Reshaping a nanobody against a Tumebacillus Se/S carrier-like protein

A histidine stood out on one helix of the target, a putative Se/S carrier protein-like domain-containing protein from Tumebacillus. Near it lay a leucine and a glutamate, with a partly hydrophobic strand alongside. The binder was a nanobody, numbered here sequentially rather than by an antibody scheme. Every structure and effect described was computed, and none was confirmed by experiment.

Target: MAVEYWLVAFDSTHHALRAEAELEGAGLDIDIRPTPKTVTAGCALSIDFFPQDLETVQRVLTEKEVVVRGYYKPDGTTYVTL

Starting nanobody: QVQLAESGGGLVQAGGSLRLSCAASGRTVDFDIEGWFRQAPGKERDFVAGIELNSGSTYYADSVKGRFTITRDNYKNTLYLQMDSLKPEDTAVYYCKGYRIDYILDRIYHVWGQGTLVTVSS

Predicted starting complex, target first:
């Protein structure tokens, strides 16, 4: 089976890089990367995370006051808002 | 390849000021300087200050707000950190950090400078 990742996107590179550090510090298995063009046309960053970690990701980023664009999951060749 | 070079560190008495510089050189396509970090002896490397390239928005750790000012020279691709009202707890190696985006591999590469030592004596 292919492993499915969900995605949290950022409009601010500062917040994306801070999110990476906070989520890694919380022990989550995540990867930062350029945001898929199907989510945004701009030069933006996103973090891939495992679906089972959604509640933890949301809690950590909210507690640390990290500003996010939104949360997304794959739907075919694109992404949909969670 | 991108290289980051910090300068301006040194020994200063408490209450004093220093100005750090970070210059990027080499292949700076798809590269940006994120900001400043510091590492005190026996501690993890902590965020100090950052600046957004597009918006110019600045960010500061609570411990330095009102005392440190980050600025950017867009023409020189150089980042500055003005450090005023220095305290002994500001003693650390200060690092400049940047990142490069690889759109072919969909990866982000972190780049660190070698660091510059700031020592604040009481």
């Amino acid at each position: 089976m292919a492993v499915e990742y969900w995605l949290v996107a950022f409009d601010s590179t500062h917040h994306a890089l801070r999110a990476e550090a906070e989520l890694e510090g919380a022990g989550l298995d995540i990867d930062i990367r350029p945001t898929p063009k199907t989510v945004t046309a701009g030069c933006a960053l996103s973090i891939d995370f495992f679906p089972q970690d959604l509640e933890t990701v949301q809690r950590v980023l909210t507690e640390k006051e990290v500003v996010v664009r939104g949360y997304y999951k794959p739907d075919g060749t694109t992404y949909v808002t969670l | 390849q991108v290289q980051l070079a910090e300068s301006g560190g040194g020994l200063v008495q408490a209450g004093g000021s220093l100005r750090l510089s970070c210059a990027a050189s080499g292949r700076t396509v798809d590269f940006d300087i994120e900001g400043w970090f510091r590492q005190a002896p026996g501690k993890e490397r902590d965020f100090v200050a950052g600046i957004e390239l597009n918006s110019g928005s600045t960010y500061y750790a609570d411990s330095v707000k009102g005392r440190f000012t980050i600025t950017r020279d867009n023409y020189k691709n150089t980042l500055y950190l003005q450090m005023d009202s220095l305290k002994p707890e500001d003693t650390a190696v200060y690092y400049c950090k940047g990142y490069r985006i690889d759109y072919i591999l969909d990866r982000i590469y972190h780049v660190w400078g070698q660091g510059t030592l700031v020592t604040v004596s009481s």

On the target's helix, S12, T13 and H14 received hydrogen bonds from the binder's E52. The binder's F47 and Y59 also lay against H14, its E34 and Y99 against L17, and its H110 hydrogen-bonded to E20. From CDR3, I101 and Y103 touched the target's P34, while I108 covered I32, R33, P34 and L45. Each mutant was built on, and compared with, the best design so far, called the working design.

The Y103E/D106G mutant was predicted to bind far less avidly than the working design. In CDR3, the tyrosine had rested on the target's P34, whereas glutamate found no stable partner. Position 106 only grazed R33 and P34 either way. Losing a ring against proline, or loosening the loop with glycine, might have contributed.

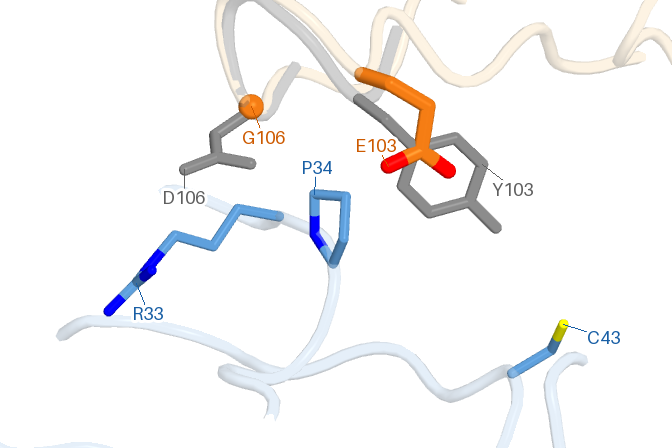
Y103E/D106G near the target's R33 and P34, with old side chains gray, new ones orange and target residues blue. Only one of the repeated predictions is pictured each time, with dashes for its possible hydrogen bonds; the discussion ignores those that don't recur across predictions.

Introducing T28P/I108V gave no real shift in predicted binding, so the working design stayed. Position 28, in CDR1, made no lasting target contact. Valine, one carbon shorter than isoleucine, kept the target's I32 and R33 but let go of P34 and L45. The binder's I101 picked up L45 and its H110 settled against E20, perhaps compensating.

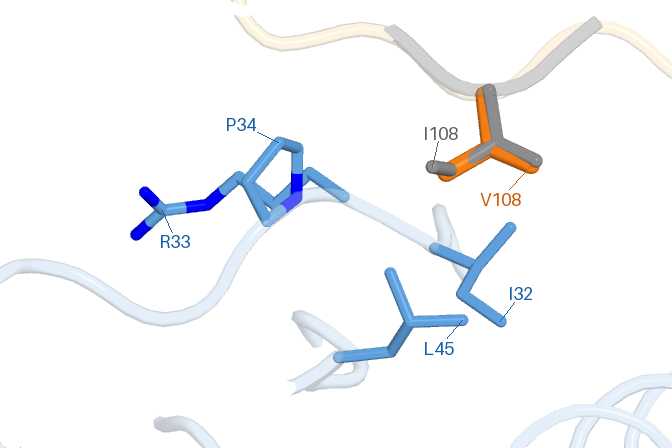
I108V beside the target's I32, R33, P34 and L45.

As for F47L/R107E, the modelled binder ended up binding much worse. The framework phenylalanine had lain against the target's H14, but leucine touched A21 instead. CDR3 position 107 merely brushed P34 with either charge. Lost ring-to-ring packing was a plausible cause, though the charge reversal could also have mattered.

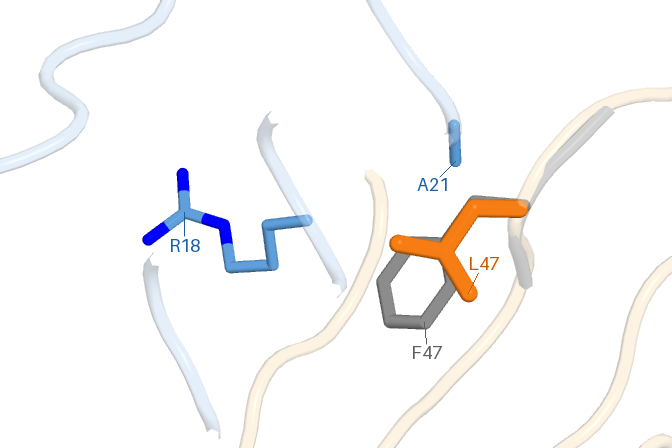
F47L near the target's R18 and A21, with the old binder laid onto the new pose.

R107D/I108T amounted to a large downgrade in predicted binding. The mutant could not be placed reliably on the target, so its contacts were unknown. Threonine has valine's shape but carries a hydroxyl, which probably suited the greasy patch around the target's I32 and L45 poorly. Position 107 had also turned acidic again.

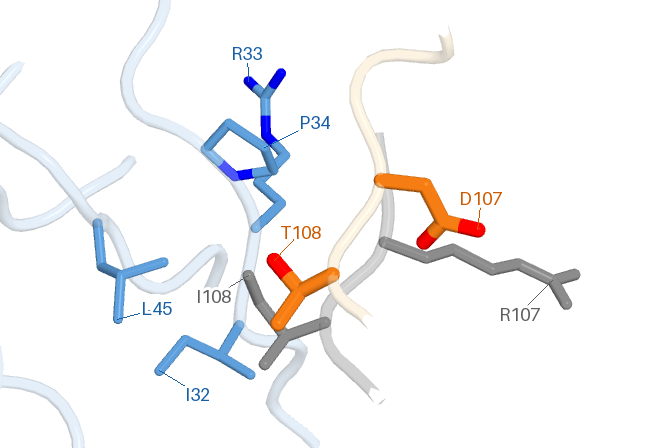
R107D/I108T with the target's I32, R33, P34 and L45.

The E52Q/I101W variant's predicted grip was far looser than before, and no trustworthy pose emerged. In CDR2, E52 had hydrogen-bonded to the target's S12 and T13 and to the backbone of T13 and H14. A carboxylate suits the exposed backbone NH groups at the start of a helix better than neutral glutamine does. Tryptophan may also have crowded the target's P34.

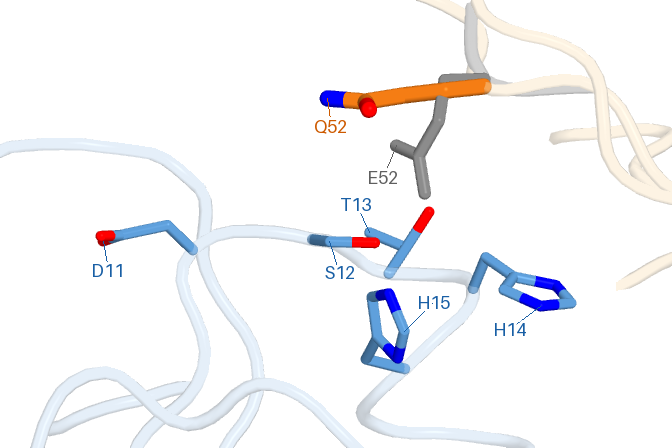
E52Q near the target's S12, T13 and H14, with the variant laid onto the earlier design's pose.

The Y103V/I108V mutant was expected to bind less avidly. V108 again held only the target's I32 and R33, with the binder's I101 taking up L45. V103 lost contact with P34. Since I108V had been tolerated earlier, the likelier cost in this setting was the tyrosine, whose removal further uncovered the proline.

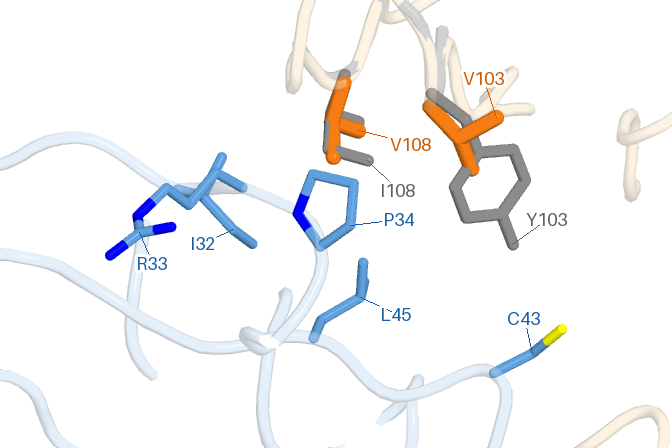
Y103V/I108V beside the target's I32, R33, P34 and L45.

Introducing F47L/Y103H brought a decline in predicted binding. Leucine scarcely reached the target's H14, and histidine, although aromatic, did not keep the tyrosine's contact with P34. Packing thus thinned on both helix and strand, and neither replacement could be blamed alone.

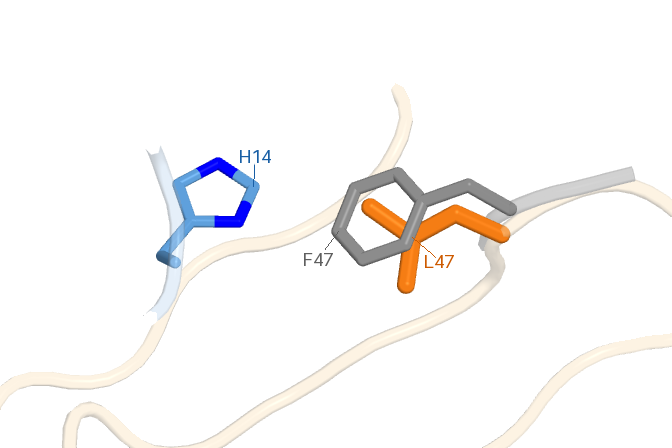
F47L beside the target's H14.

With T28P/Y103E, the modelled binder ended up binding worse. P28 stayed clear of the target, while E103 exchanged packing on P34 for a salt bridge with the target's K37, in a loop. Exposed ion pairs compete with water, and this one apparently did not repay the change.

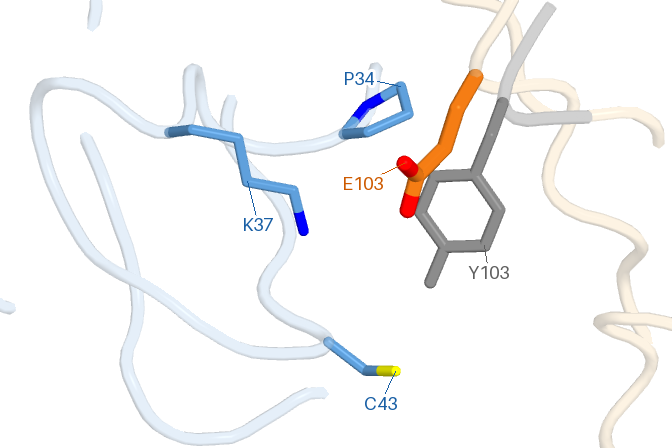
Y103E with the target's P34 and K37.

F47L/Y103F counted as a severe downgrade in predicted binding and left the pose uncertain. Phenylalanine preserved the ring that had met the target's P34, removing only a hydroxyl. All three mutants containing F47L had now fared badly, which suggested, without isolating it, a need for an aromatic ring against the target's H14.

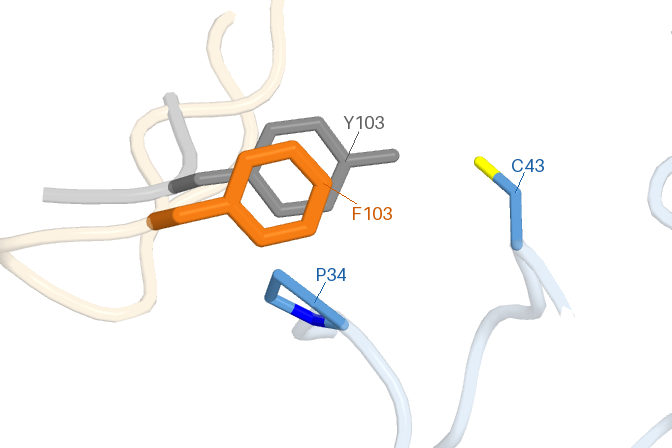
Y103F near the target's P34 and C43.

The S57N/I108V variant's predicted grip was tighter than before, and it became the working design. Position 57, in CDR2, had no persistent target contact as serine or asparagine. V108 kept the target's I32 and R33, while the binder's I101 gained L45 and its H110 pressed against E20. The neutral T28P/I108V mutant had shown the same changes, so contacts did not explain the gain.

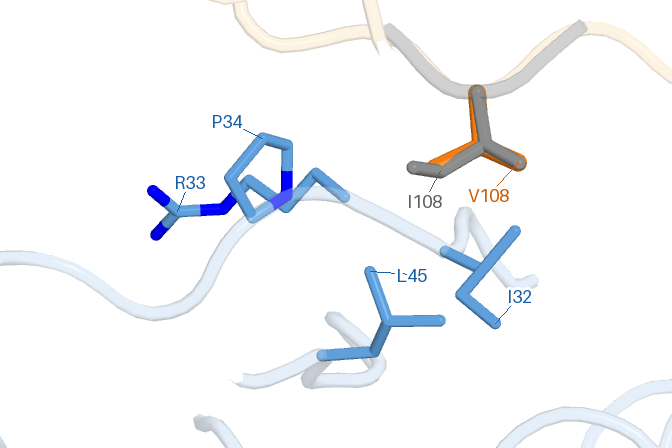
I108V against the target's I32, R33, P34 and L45.

The Y99T/I101W mutant was predicted to bind far less avidly, with no dependable pose. These CDR3 residues had bridged the site, Y99 on the target's L17 and I101 on P34 and L45. Threonine was probably too short to cover the leucine, and tryptophan may again have been too bulky for the strand.

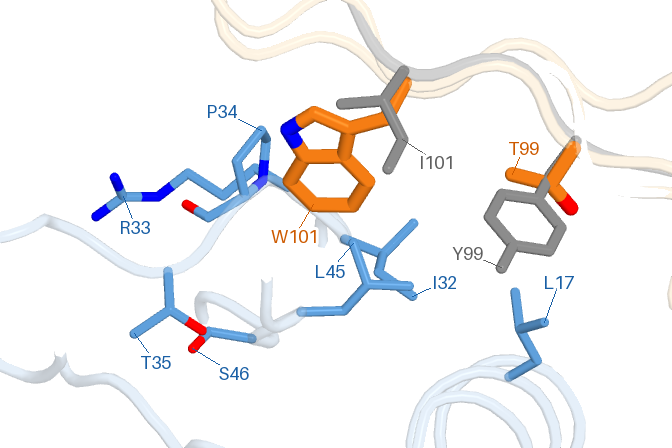
Y99T/I101W near the target's L17, P34 and L45, with the variant laid onto the earlier design's pose.

Introducing E52Q/Y103N produced a steep decline in predicted binding, and the binder's placement became unreliable. The replacements removed the carboxylate facing the target's S12, T13 and H14 and the ring on P34. This second setback involving E52Q fitted a preference for negative charge at the helix start, although it was again one of two changes.

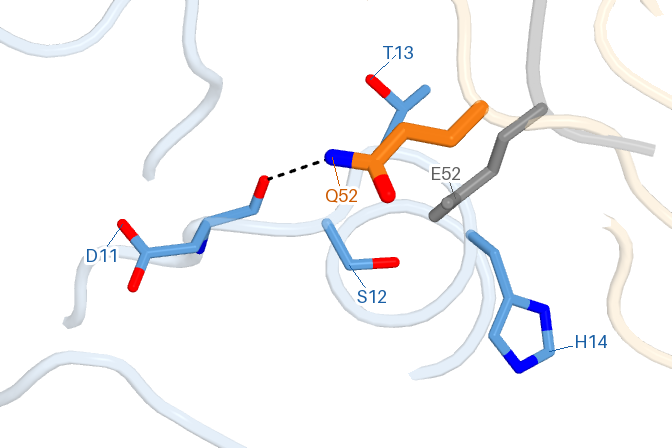
E52Q beside the target's S12, T13 and H14.

As for Y99T/V108S, the binder was expected to bind much worse, and no credible pose was found. Y99 had covered the target's L17, and V108 its I32 and R33. Small hydroxyl-bearing side chains at both positions presumably left too little nonpolar surface to bury.

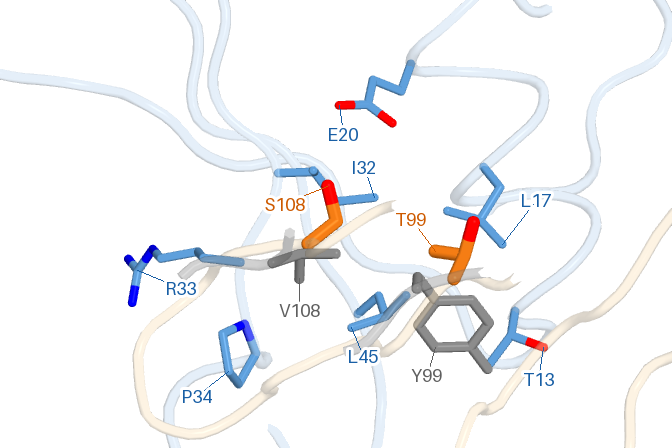
Y99T/V108S near the target's L17, I32 and R33, with the variant laid onto the earlier design's pose.

R107K/V108A proved a major downgrade in predicted binding. Where arginine had only skimmed P34, K107 formed a salt bridge with the target's D31, and the binder's D106 formed another with R33. Alanine, however, touched only I32. The two new ion pairs did not rescue the mutant, perhaps because close packing at 108 mattered more.

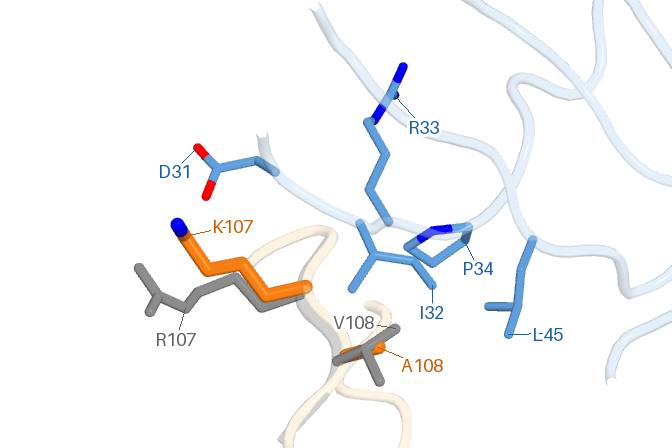
R107K/V108A with the target's D31, I32 and R33.

The Y103E/H110T variant's modelled grip was tighter, and both replacements were carried forward. At CDR3 position 110, the smaller threonine kept histidine's hydrogen bond and packing with the target's E20. Both E103 and I101 lost P34, but the binder's E34 gained a hydrogen bond and packing with T13, and its F37 reached A21. A closer fit along the helix may have made the tyrosine dispensable. Earlier Y103E mutants had declined, which pointed toward H110T without isolating it.

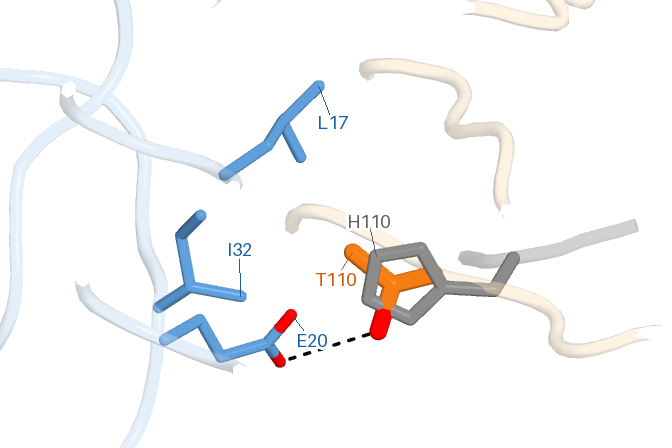
H110T among the target's L17, E20 and I32.

The G50Y/Y99W mutant was predicted to bind far less avidly. In CDR2, glycine had hardly met the target's H14, whereas tyrosine touched T13, H14 and L17. W99 added L45 to its contacts with T13 and L17. Yet the binder's E34 lost its packing on T13 and L17, and E52 its hydrogen bond to S12. The larger rings seemed to displace contacts that were worth more.

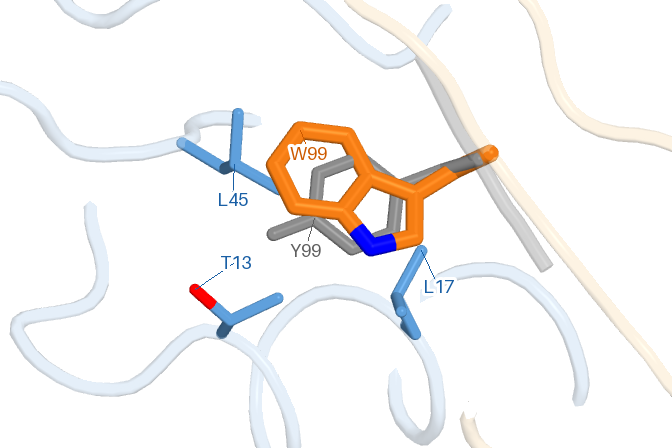
Y99W with the target's T13, L17 and L45.

Introducing T28P/L53V gave an improvement in predicted binding, and this became the working design. Neither position, in CDR1 and CDR2 respectively, held the target before or after, but the pose moved. The binder's I33 gained the target's T13 and L45, and its E44 reached G25, while its E34 left T13 and L17. Proline and valine both restrict the backbone, so the effect may have come indirectly through loop shape.

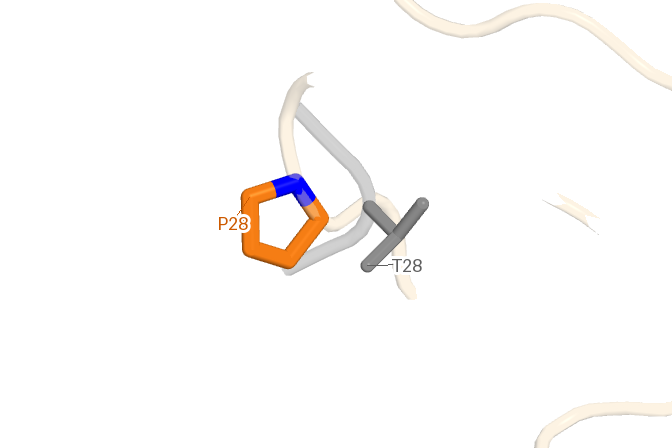
T28P, with the old binder laid onto the new pose and no target residue close enough to draw.

With E52N/K97Y, the modelled binder ended up binding far worse and lacked a convincing pose. E52 had hydrogen-bonded to the target's T13, and K97, at the base of CDR3, had formed a salt bridge with E20. Asparagine is shorter than glutamate and uncharged, and tyrosine cannot form an ion pair like lysine's, so two polar anchors were probably weakened together.

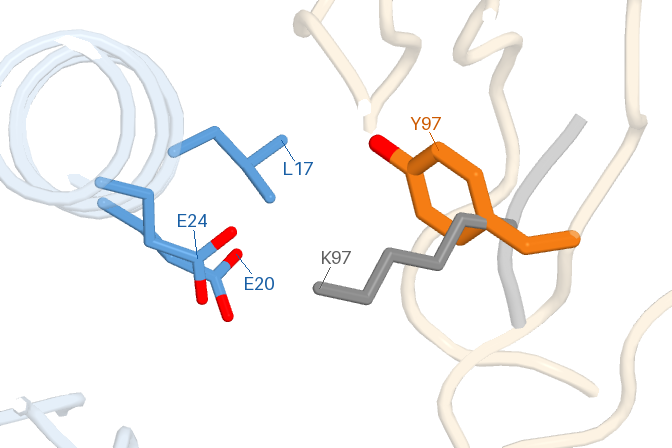
K97Y near the target's L17, E20 and E24.

The best design overall combined T28P, L53V, S57N, Y103E, I108V and H110T. It was predicted to bind far better than the starting nanobody, with a confidently modelled interface.

Final nanobody: QVQLAESGGGLVQAGGSLRLSCAASGRPVDFDIEGWFRQAPGKERDFVAGIEVNSGNTYYADSVKGRFTITRDNYKNTLYLQMDSLKPEDTAVYYCKGYRIDEILDRVYTVWGQGTLVTVSS

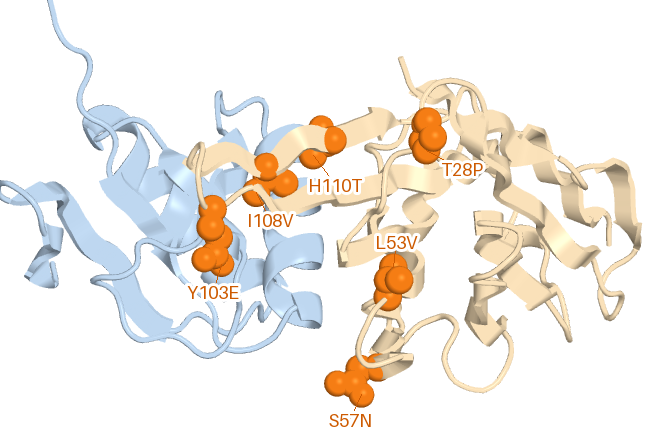
The whole final complex, with the target pale blue, the binder pale orange and side chains that differ from the start as orange spheres.

Along the target's helix, the predictions favored an acidic side chain at binder position 52 facing T13, and aromatic rings at 47 and 59 against H14, with F47 also covering L17 and R18. Y99 lay across L17 and I32 and joined the positively charged K97 in engaging the target's E20. On the strands, they favored medium aliphatic side chains: I101 on P34 and L45, and V108, which in the final pose spanned I32, R33, P34 and L45. The binder's I33 added packing on T13 and L45, and its D106 paired with R33. Because replacements came in pairs, these preferences remained inferences.

The predictions disfavored neutral amides at 52, leucine at 47, threonine at 99, polar or very small residues at 108, and added bulk at 50, 99 or 101. Replacing R107 also accompanied large losses, although it made little contact. The target appeared to want snug nonpolar packing held by a few well-placed charges, with little reward for extra surface salt bridges gained at the expense of that packing.